Side-chain changes in a minibinder against a plant leucine-rich repeat protein

The target was the leucine-rich repeat-containing N-terminal plant-type domain-containing protein from Mesangiospermae.

Target sequence: MSHTATLFKLVSVSAQHWDGVIVTQADYQSLRAIKHEFIDFRGFLRSWNDSGYGVCSGGWAGIKCLKGQVIAIQLPWRGLGGRISEKIGQLQALRKLSLHDNVLGGPVPRSLGFLPNLRGIYLFNNRLSGSIPPSVALDP

Starting binder sequence: MTKRERALWVYIATQLSIALPRGEIPEALERLRAFARENGYSEEDYERLAGRVQRDMAEAQEEGRRR

Backbone model:
Amino acid sequence: MSHTATLFKLVSVSAQHWDGVIVTQADYQSLRAIKHEFIDFRGFLRSWNDSGYGVCSGGWAGIKCLKGQVIAIQLPWRGLGGRISEKIGQLQALRKLSLHDNVLGGPVPRSLGFLPNLRGIYLFNNRLSGSIPPSVALDP
Amino acid sequence: MTKRERALWVYIATQLSIALPRGEIPEALERLRAFARENGYSEEDYERLAGRVQRDMAEAQEEGRRR
Repeated sequence: MSHTATLFKLVSVSAQHWDGVIVTQADYQSLRAIKHEFIDFRGFLRSWNDSGYGVCSGGWAGIKCLKGQVIAIQLPWRGLGGRISEKIGQLQALRKLSLHDNVLGGPVPRSLGFLPNLRGIYLFNNRLSGSIPPSVALDP
Repeated sequence: MTKRERALWVYIATQLSIALPRGEIPEALERLRAFARENGYSEEDYERLAGRVQRDMAEAQEEGRRR
């Protein structure tokens, strides 16, 4: 059965593309909202298509997944404007957010402080403003 | 990393990201240290998390220069 062989290849894709697993609907919807709040002057996010095809299989610039969940967004040096969407906090598996060296404005989303798996944040060299510290972090 | 530690780490990362292009890193670090102390974080935890952010920023800047 050709479908079985395709599934086995999902495990071995590590050099150029993620495993070909379909992105979760929740993460796809969040990425759509995130794209909508960016201003992509240079067209680098053209690959973030309206159907969600290829999100986790190397088709979407800057996106890495594990088991259908987005684990990294890496778009440095892309000239991106607009804002970082609060929907970024919906990406519960997100480990790395690298948006440094763009022209992003507005506040840094408070929701970033609630991402349980986040371990890399690179937002420097933008036009971002300060945000109020998350209350969860400040309560003993 | 605990929830409490992650929240301070994210806050430090945010504030230093804003401060860097303004040339205000020393001032931001001073404010962040005071903030951490006032909110019950140990000096050791603050130094570790602030150090991590600064190393990550420096590493990313170096990679950008090589490309």

All structures and binding effects described here were computed, and only experiments could confirm them.

The first candidate carried I18→F in the binder's first helix, where isoleucine lay against target loop residues L128, S129 and G130. With this change, the prediction was much looser binding. No reliable bound arrangement emerged, perhaps because a rigid aromatic ring could not settle so close to the loop. The starting design remained the incumbent, the design on which each new candidate was built.

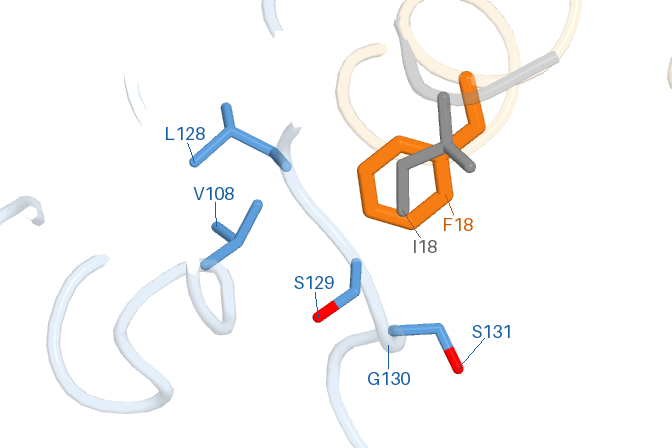
I18→F beside target L128, S129 and G130, with the old side chain gray, the new one orange and target residues blue. These views use one predicted model apiece and draw its polar contacts as dashes; some don't hold up in repeat predictions, and the text doesn't count them.

The next candidate combined S17→A/P21→I. Binder S17 touched target L123 and F124 and hydrogen-bonded to the F124 backbone, while P21 only grazed target N125 and N126. According to the prediction, the pair made the binder far worse at holding the target. The complex could not be modelled with confidence. Alanine lacks serine's hydroxyl and adds no surface in return, but the isoleucine could also have been responsible. Both changes were discarded.

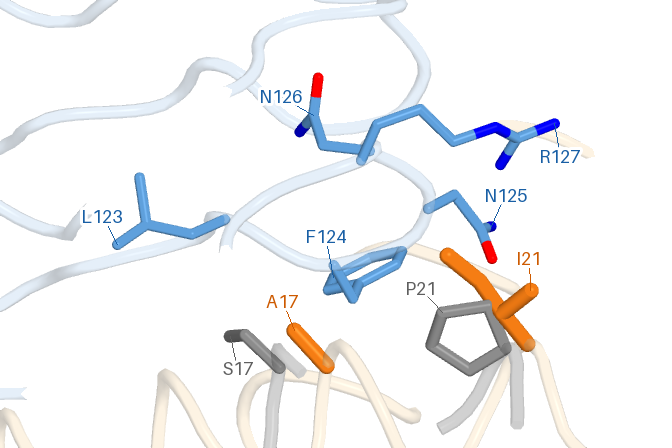
S17→A/P21→I with target residues L123 to R127.

In the binder's third helix, Q61→K replaced a glutamine resting on target F124. The resulting complex was predicted to hold together about as tightly as the incumbent's. Lysine made only glancing contact with F124, which suggested that this contact contributed little. Q61 was retained.

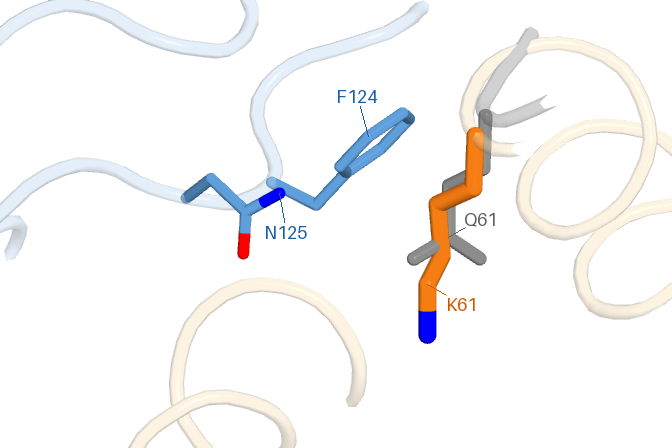
Q61→K near target F124 and N125.

A13→Q lengthened a first-helix side chain that faced I121 in a target strand. Introducing it sharply decreased the predicted affinity. The binder had no dependable placement on the target, possibly because glutamine was too long for the space between helix and strand. The change was dropped.

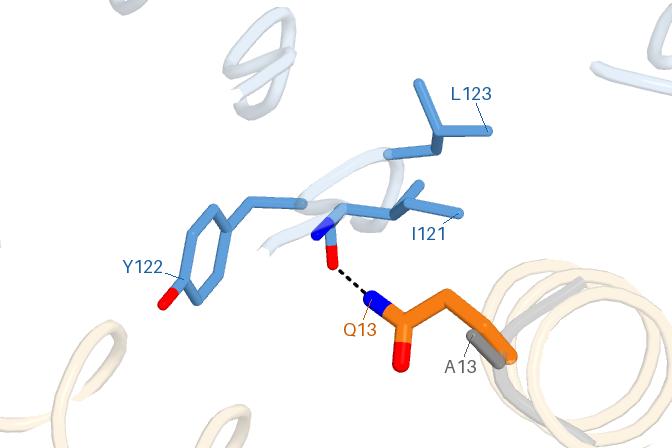
A13→Q opposite target I121, Y122 and L123.

V10→S altered a binder valine nestled against target L112, G113 and I121. The substitution greatly reduced the computed affinity and was rejected. No trustworthy complex was obtained. Serine is smaller and polar, so it probably left the target's leucine and isoleucine without the nonpolar partner that valine had provided.

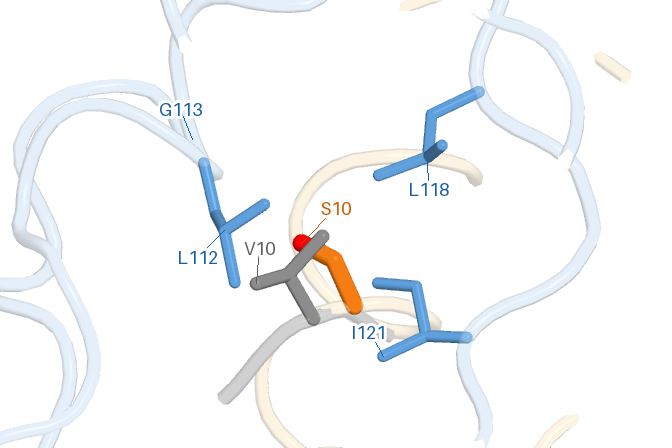
V10→S among target L112, G113, L118 and I121.

M57→V shortened another of the third-helix residues touching target F124. Under this change, the predicted affinity hardly moved. Valine still reached the ring, so a smaller hydrophobic side chain apparently served as well as methionine. With nothing gained, M57 stayed.

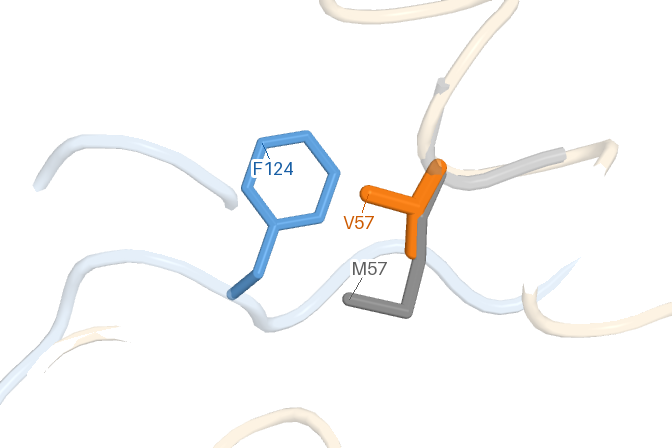
M57→V beside target F124.

A7→K put a long, charged residue in place of a binder alanine that met target A137. With lysine there, predicted binding held steady. The contact with A137 persisted, perhaps because the hydrocarbon stem could supply it while the charged tip stayed in water. The incumbent was unchanged.

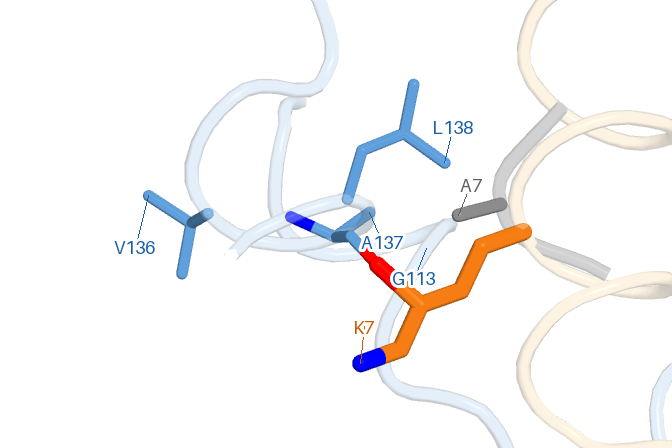
A7→K near target V136, A137 and L138.

Another candidate joined I18→M/N39→Q. Binder I18 lay along target L128, S129 and G130, and N39, in the second helix, contacted target L138. According to the prediction, this binder was worse at holding the target. Methionine reached the same loop residues, whereas glutamine scarcely met L138. Either that diminished contact or methionine's greater flexibility could have been the cost, and neither change was kept.

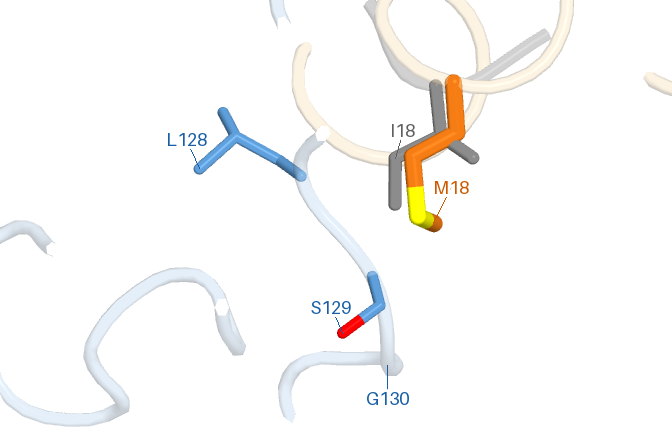
I18→M along target L128, S129 and G130.

In W9→F/M57→L, the binder's tryptophan had spanned target L118, R119, G120 and I121, and its methionine had touched target F124. The variant was predicted to bind much less tightly than the incumbent, and was set aside. Its position on the target was uncertain. Since position 57 had tolerated valine, the smaller ring at position 9 was the likelier cause, although neither change was tested alone.

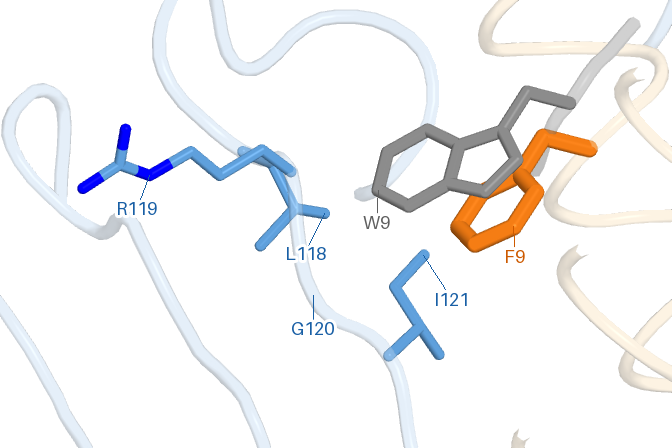
W9→F over target residues L118 to I121.

W9→E exchanged the same tryptophan, with its broad contact from target L118 to I121, for an acid. Introducing it caused a large fall in predicted affinity. No credible bound structure resulted. Glutamate might seem a natural partner for target R119, but a charge apparently could not replace the wide, flat surface of the indole ring. W9 stayed.

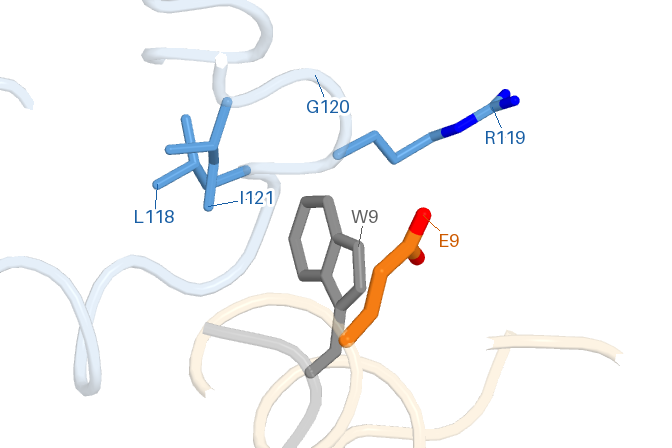
W9→E with target L118, R119, G120 and I121.

D56→E added a methylene group to a third-helix aspartate lying against target Y122. The substitution reduced the modelled affinity and was not adopted. Glutamate still touched Y122 and carried the same charge, so the contacts did not explain the decline.

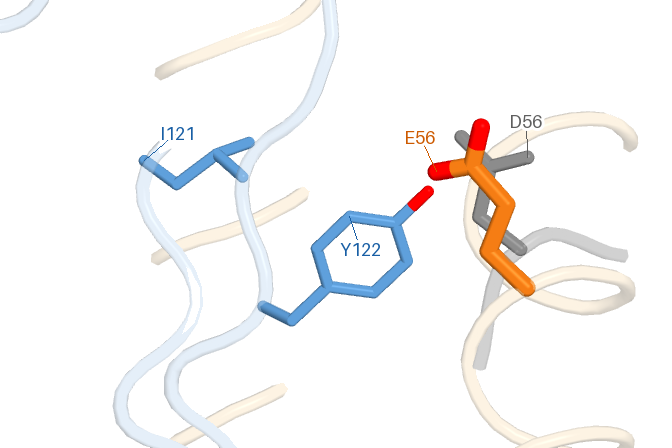
D56→E next to target I121 and Y122.

I18→Q/A60→H changed two binder helices at once. I18 had rested on the target loop from L128 to G130, and A60 against target Y122 and F124. Under these changes, the predicted affinity moved downward, and no bound arrangement could be trusted. Histidine might have crowded the two aromatic rings, or glutamine might have suited the loop poorly. The pair was rejected.

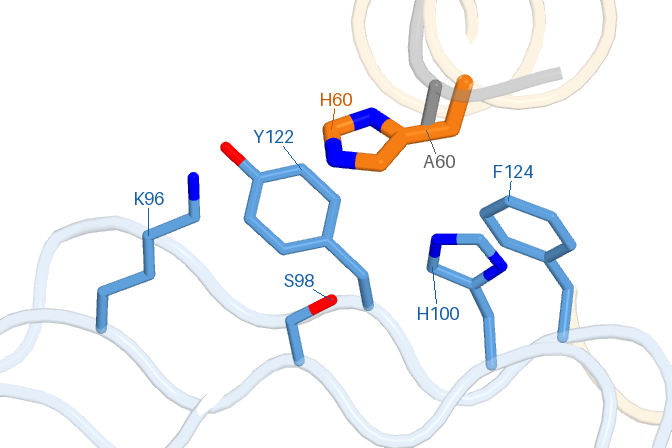
A60→H near target H100, Y122 and F124.

I18→Q was then tested alone, again removing the isoleucine that covered target L128, S129 and G130. The prediction was looser binding, so I18 was kept. Glutamine touched S129 and hydrogen-bonded to its backbone, but no longer met L128 or G130. The new bond apparently did not repay the lost coverage, and the results at this position suggested a preference for isoleucine's compact, branched shape. This change also sufficed to lower predicted affinity without A60→H, whose own effect remained unclear.

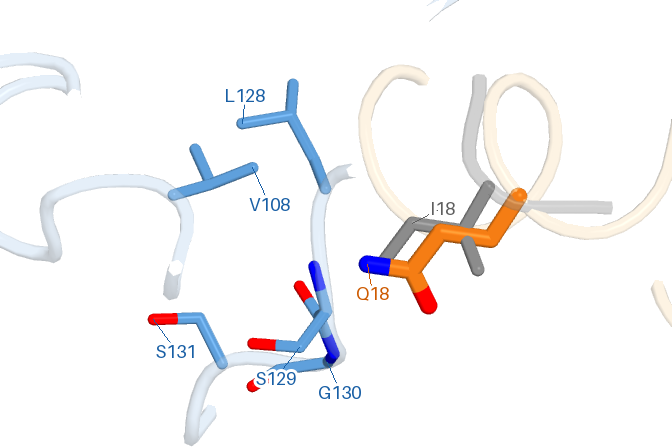
I18→Q beside target L128, S129 and G130.

S17→I replaced the binder serine that touched target L123 and F124 and bonded to the F124 backbone. According to the prediction, the binder was no better or worse at holding the target. Isoleucine lost the hydrogen bond but reached target L128 as well as L123 and F124. Elsewhere, binder E63 gained a hydrogen bond to target H100, and binder Q61 left F124. Added nonpolar contact may have offset the missing bond, which was evidently replaceable. The incumbent kept S17.

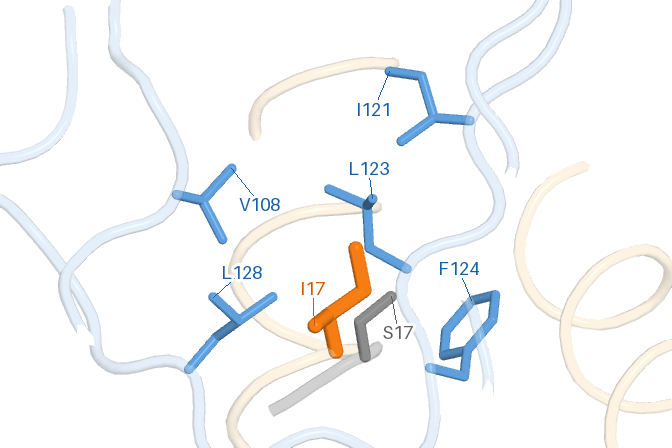
S17→I with target L123, F124 and L128.

P21→R changed the first-helix proline that only brushed target N125 and N126. The complex with this variant was predicted to be tighter than the incumbent's. Arginine lay against target R127 and formed hydrogen bonds to the backbone of target N126 and L128. Its long side chain ends in several hydrogen-bond donors, which probably suited the loop's available carbonyl oxygens despite the positive charge of R127 nearby. This candidate became the incumbent.

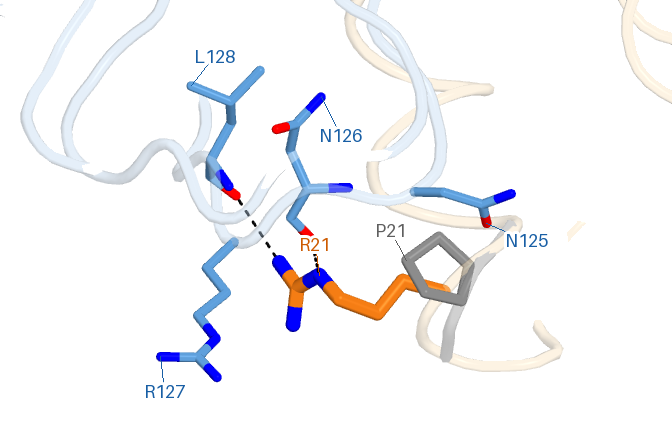
P21→R along target N125, N126, R127 and L128.

On that background, G64→M added a side chain to a third-helix glycine that was just within reach of target W77. Introducing it decreased the predicted affinity. Methionine did settle against W77, but binder R67 lost its own contact with that residue. The new contact may therefore have merely displaced a more useful one, and G64 was retained.

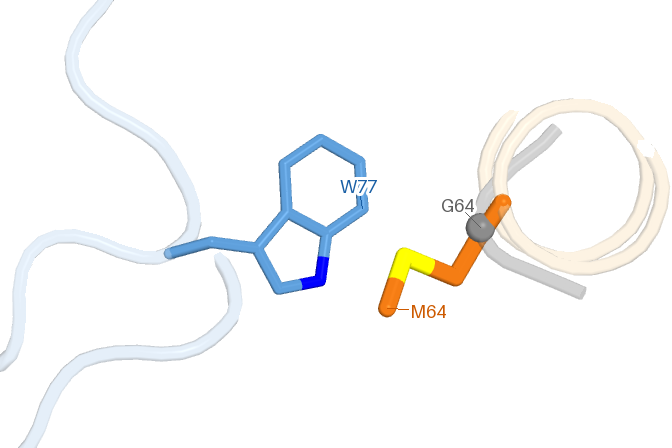
G64→M beside target W77.

S17→E placed an acid where the binder's serine met target L123 and F124 and bonded to the F124 backbone. The substitution severely reduced the computed affinity and was discarded. The binder could not be placed with any certainty. Because isoleucine had been tolerated here, size alone was an unlikely explanation. More probably, a negative charge was costly to bury beside hydrophobic side chains and backbone carbonyls.

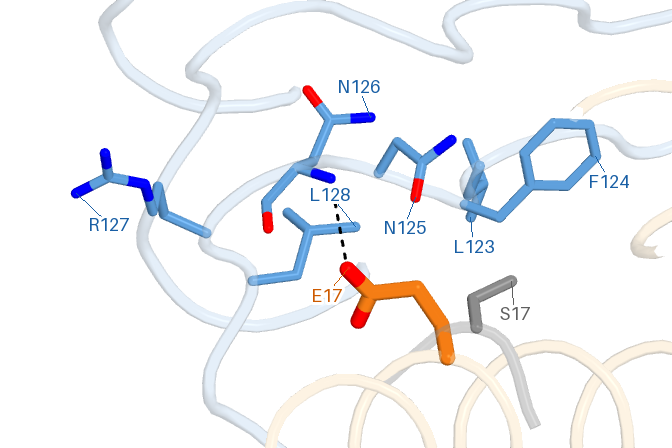
S17→E with target residues L123 to L128.

A13→N/T14→I altered neighbors in the binder's first helix. In the incumbent, A13 made only slight contact with target I121, and T14 touched target V108. Under these changes, the predicted affinity moved upward, and the candidate became the incumbent. Asparagine lay against I121 and hydrogen-bonded to its backbone, while isoleucine contacted both V108 and target S131. Binder V10 also regained contact with I121. Meanwhile, binder R6 lost a hydrogen bond to the target L118 backbone, binder I18 left target S129, and binder R21 left target R127.

Asparagine is one methylene shorter than the glutamine tried earlier at position 13, and may have held its amide at a better distance from the strand. Isoleucine offered V108 a more hydrophobic partner than threonine. Neither change was tested alone, so the gain belonged to the pair.

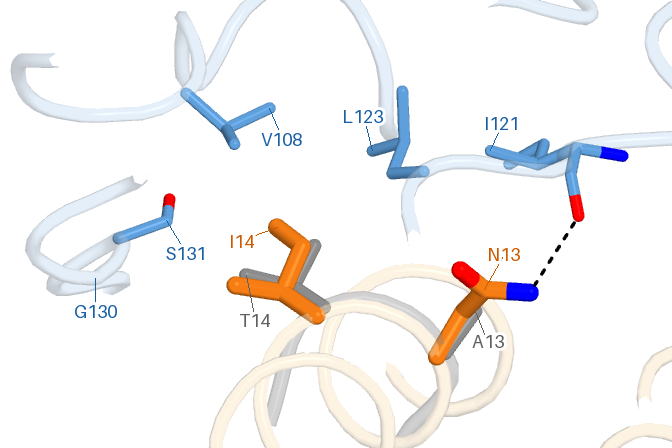
A13→N/T14→I with target V108, I121 and S131.

V10→F/I14→F introduced two aromatic rings into the binder. V10 had touched target L112, G113 and I121, and I14 had touched target V108 and S131. With both changes, the prediction was far looser binding. F10 kept valine's partners and added V108, while F14 kept V108 and exchanged S131 for target G130 and I132. Binder R6 traded its hydrogen bond to the target L115 backbone for one to L118. Although the rings reached more residues, their bulk may have pushed the helix out of its preferred seat. Their separate effects were unknown, and both were rejected.

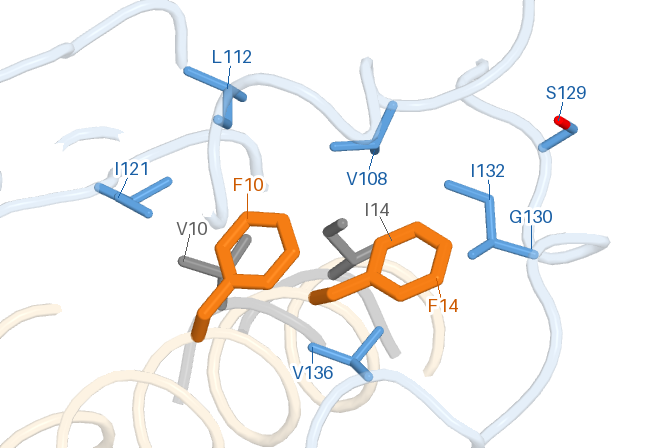
V10→F/I14→F among target V108, L112, I121, G130 and I132.

The best design overall therefore carried A13→N/T14→I/P21→R. It was predicted to bind far better than the starting design, and its interface was modelled with confidence.

Final binder sequence: MTKRERALWVYINIQLSIALRRGEIPEALERLRAFARENGYSEEDYERLAGRVQRDMAEAQEEGRRR

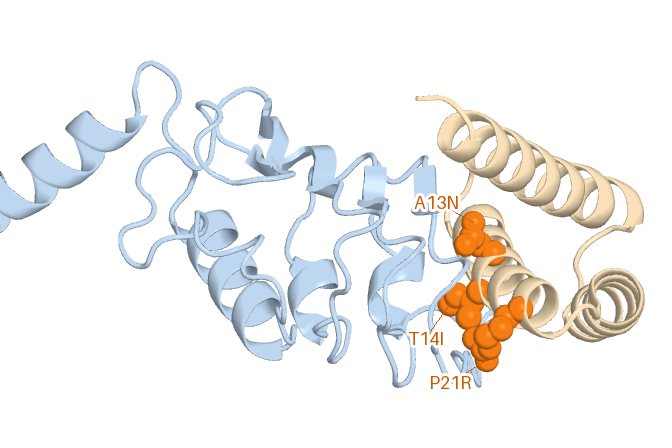
The whole final complex, with the target pale blue, the binder pale orange and the side chains that differ from the start as orange spheres.

For this target, the predictions favored a first helix that combined well-fitted hydrophobic side chains with hydrogen bonds to the target's backbone. The nonpolar contacts came chiefly from binder W9, with its broad ring across target L118 to I121, and from the branched V10 and I14, facing target L112, I121 and V108. Isoleucine was also the preferred residue tried at binder position 18, although it was not among the final design's main contacts. Backbone bonds ran from binder R6 to target L115 and P116, N13 to I121, S17 to F124, R21 to N126 and L128, and the third helix's R52 to R119. Of these, R21 was shown to help on its own, S17 could give way to isoleucine, and R6 and R52 were never varied.

The third helix also covered target Y122 and F124, where the predictions favored keeping binder D56 and gave no reason to enlarge A60. Binder positions 57 and 61 allowed some latitude, as did position 7 in the first helix. The predictions argued against acids at binder positions 9 and 17, serine at 10, glutamine at 13 or 18, methionine at 64, and phenylalanine at 18 or at 10 and 14 together. They favored side chains sized to the available space, since an extra contact or hydrogen bond often came at the expense of an existing one.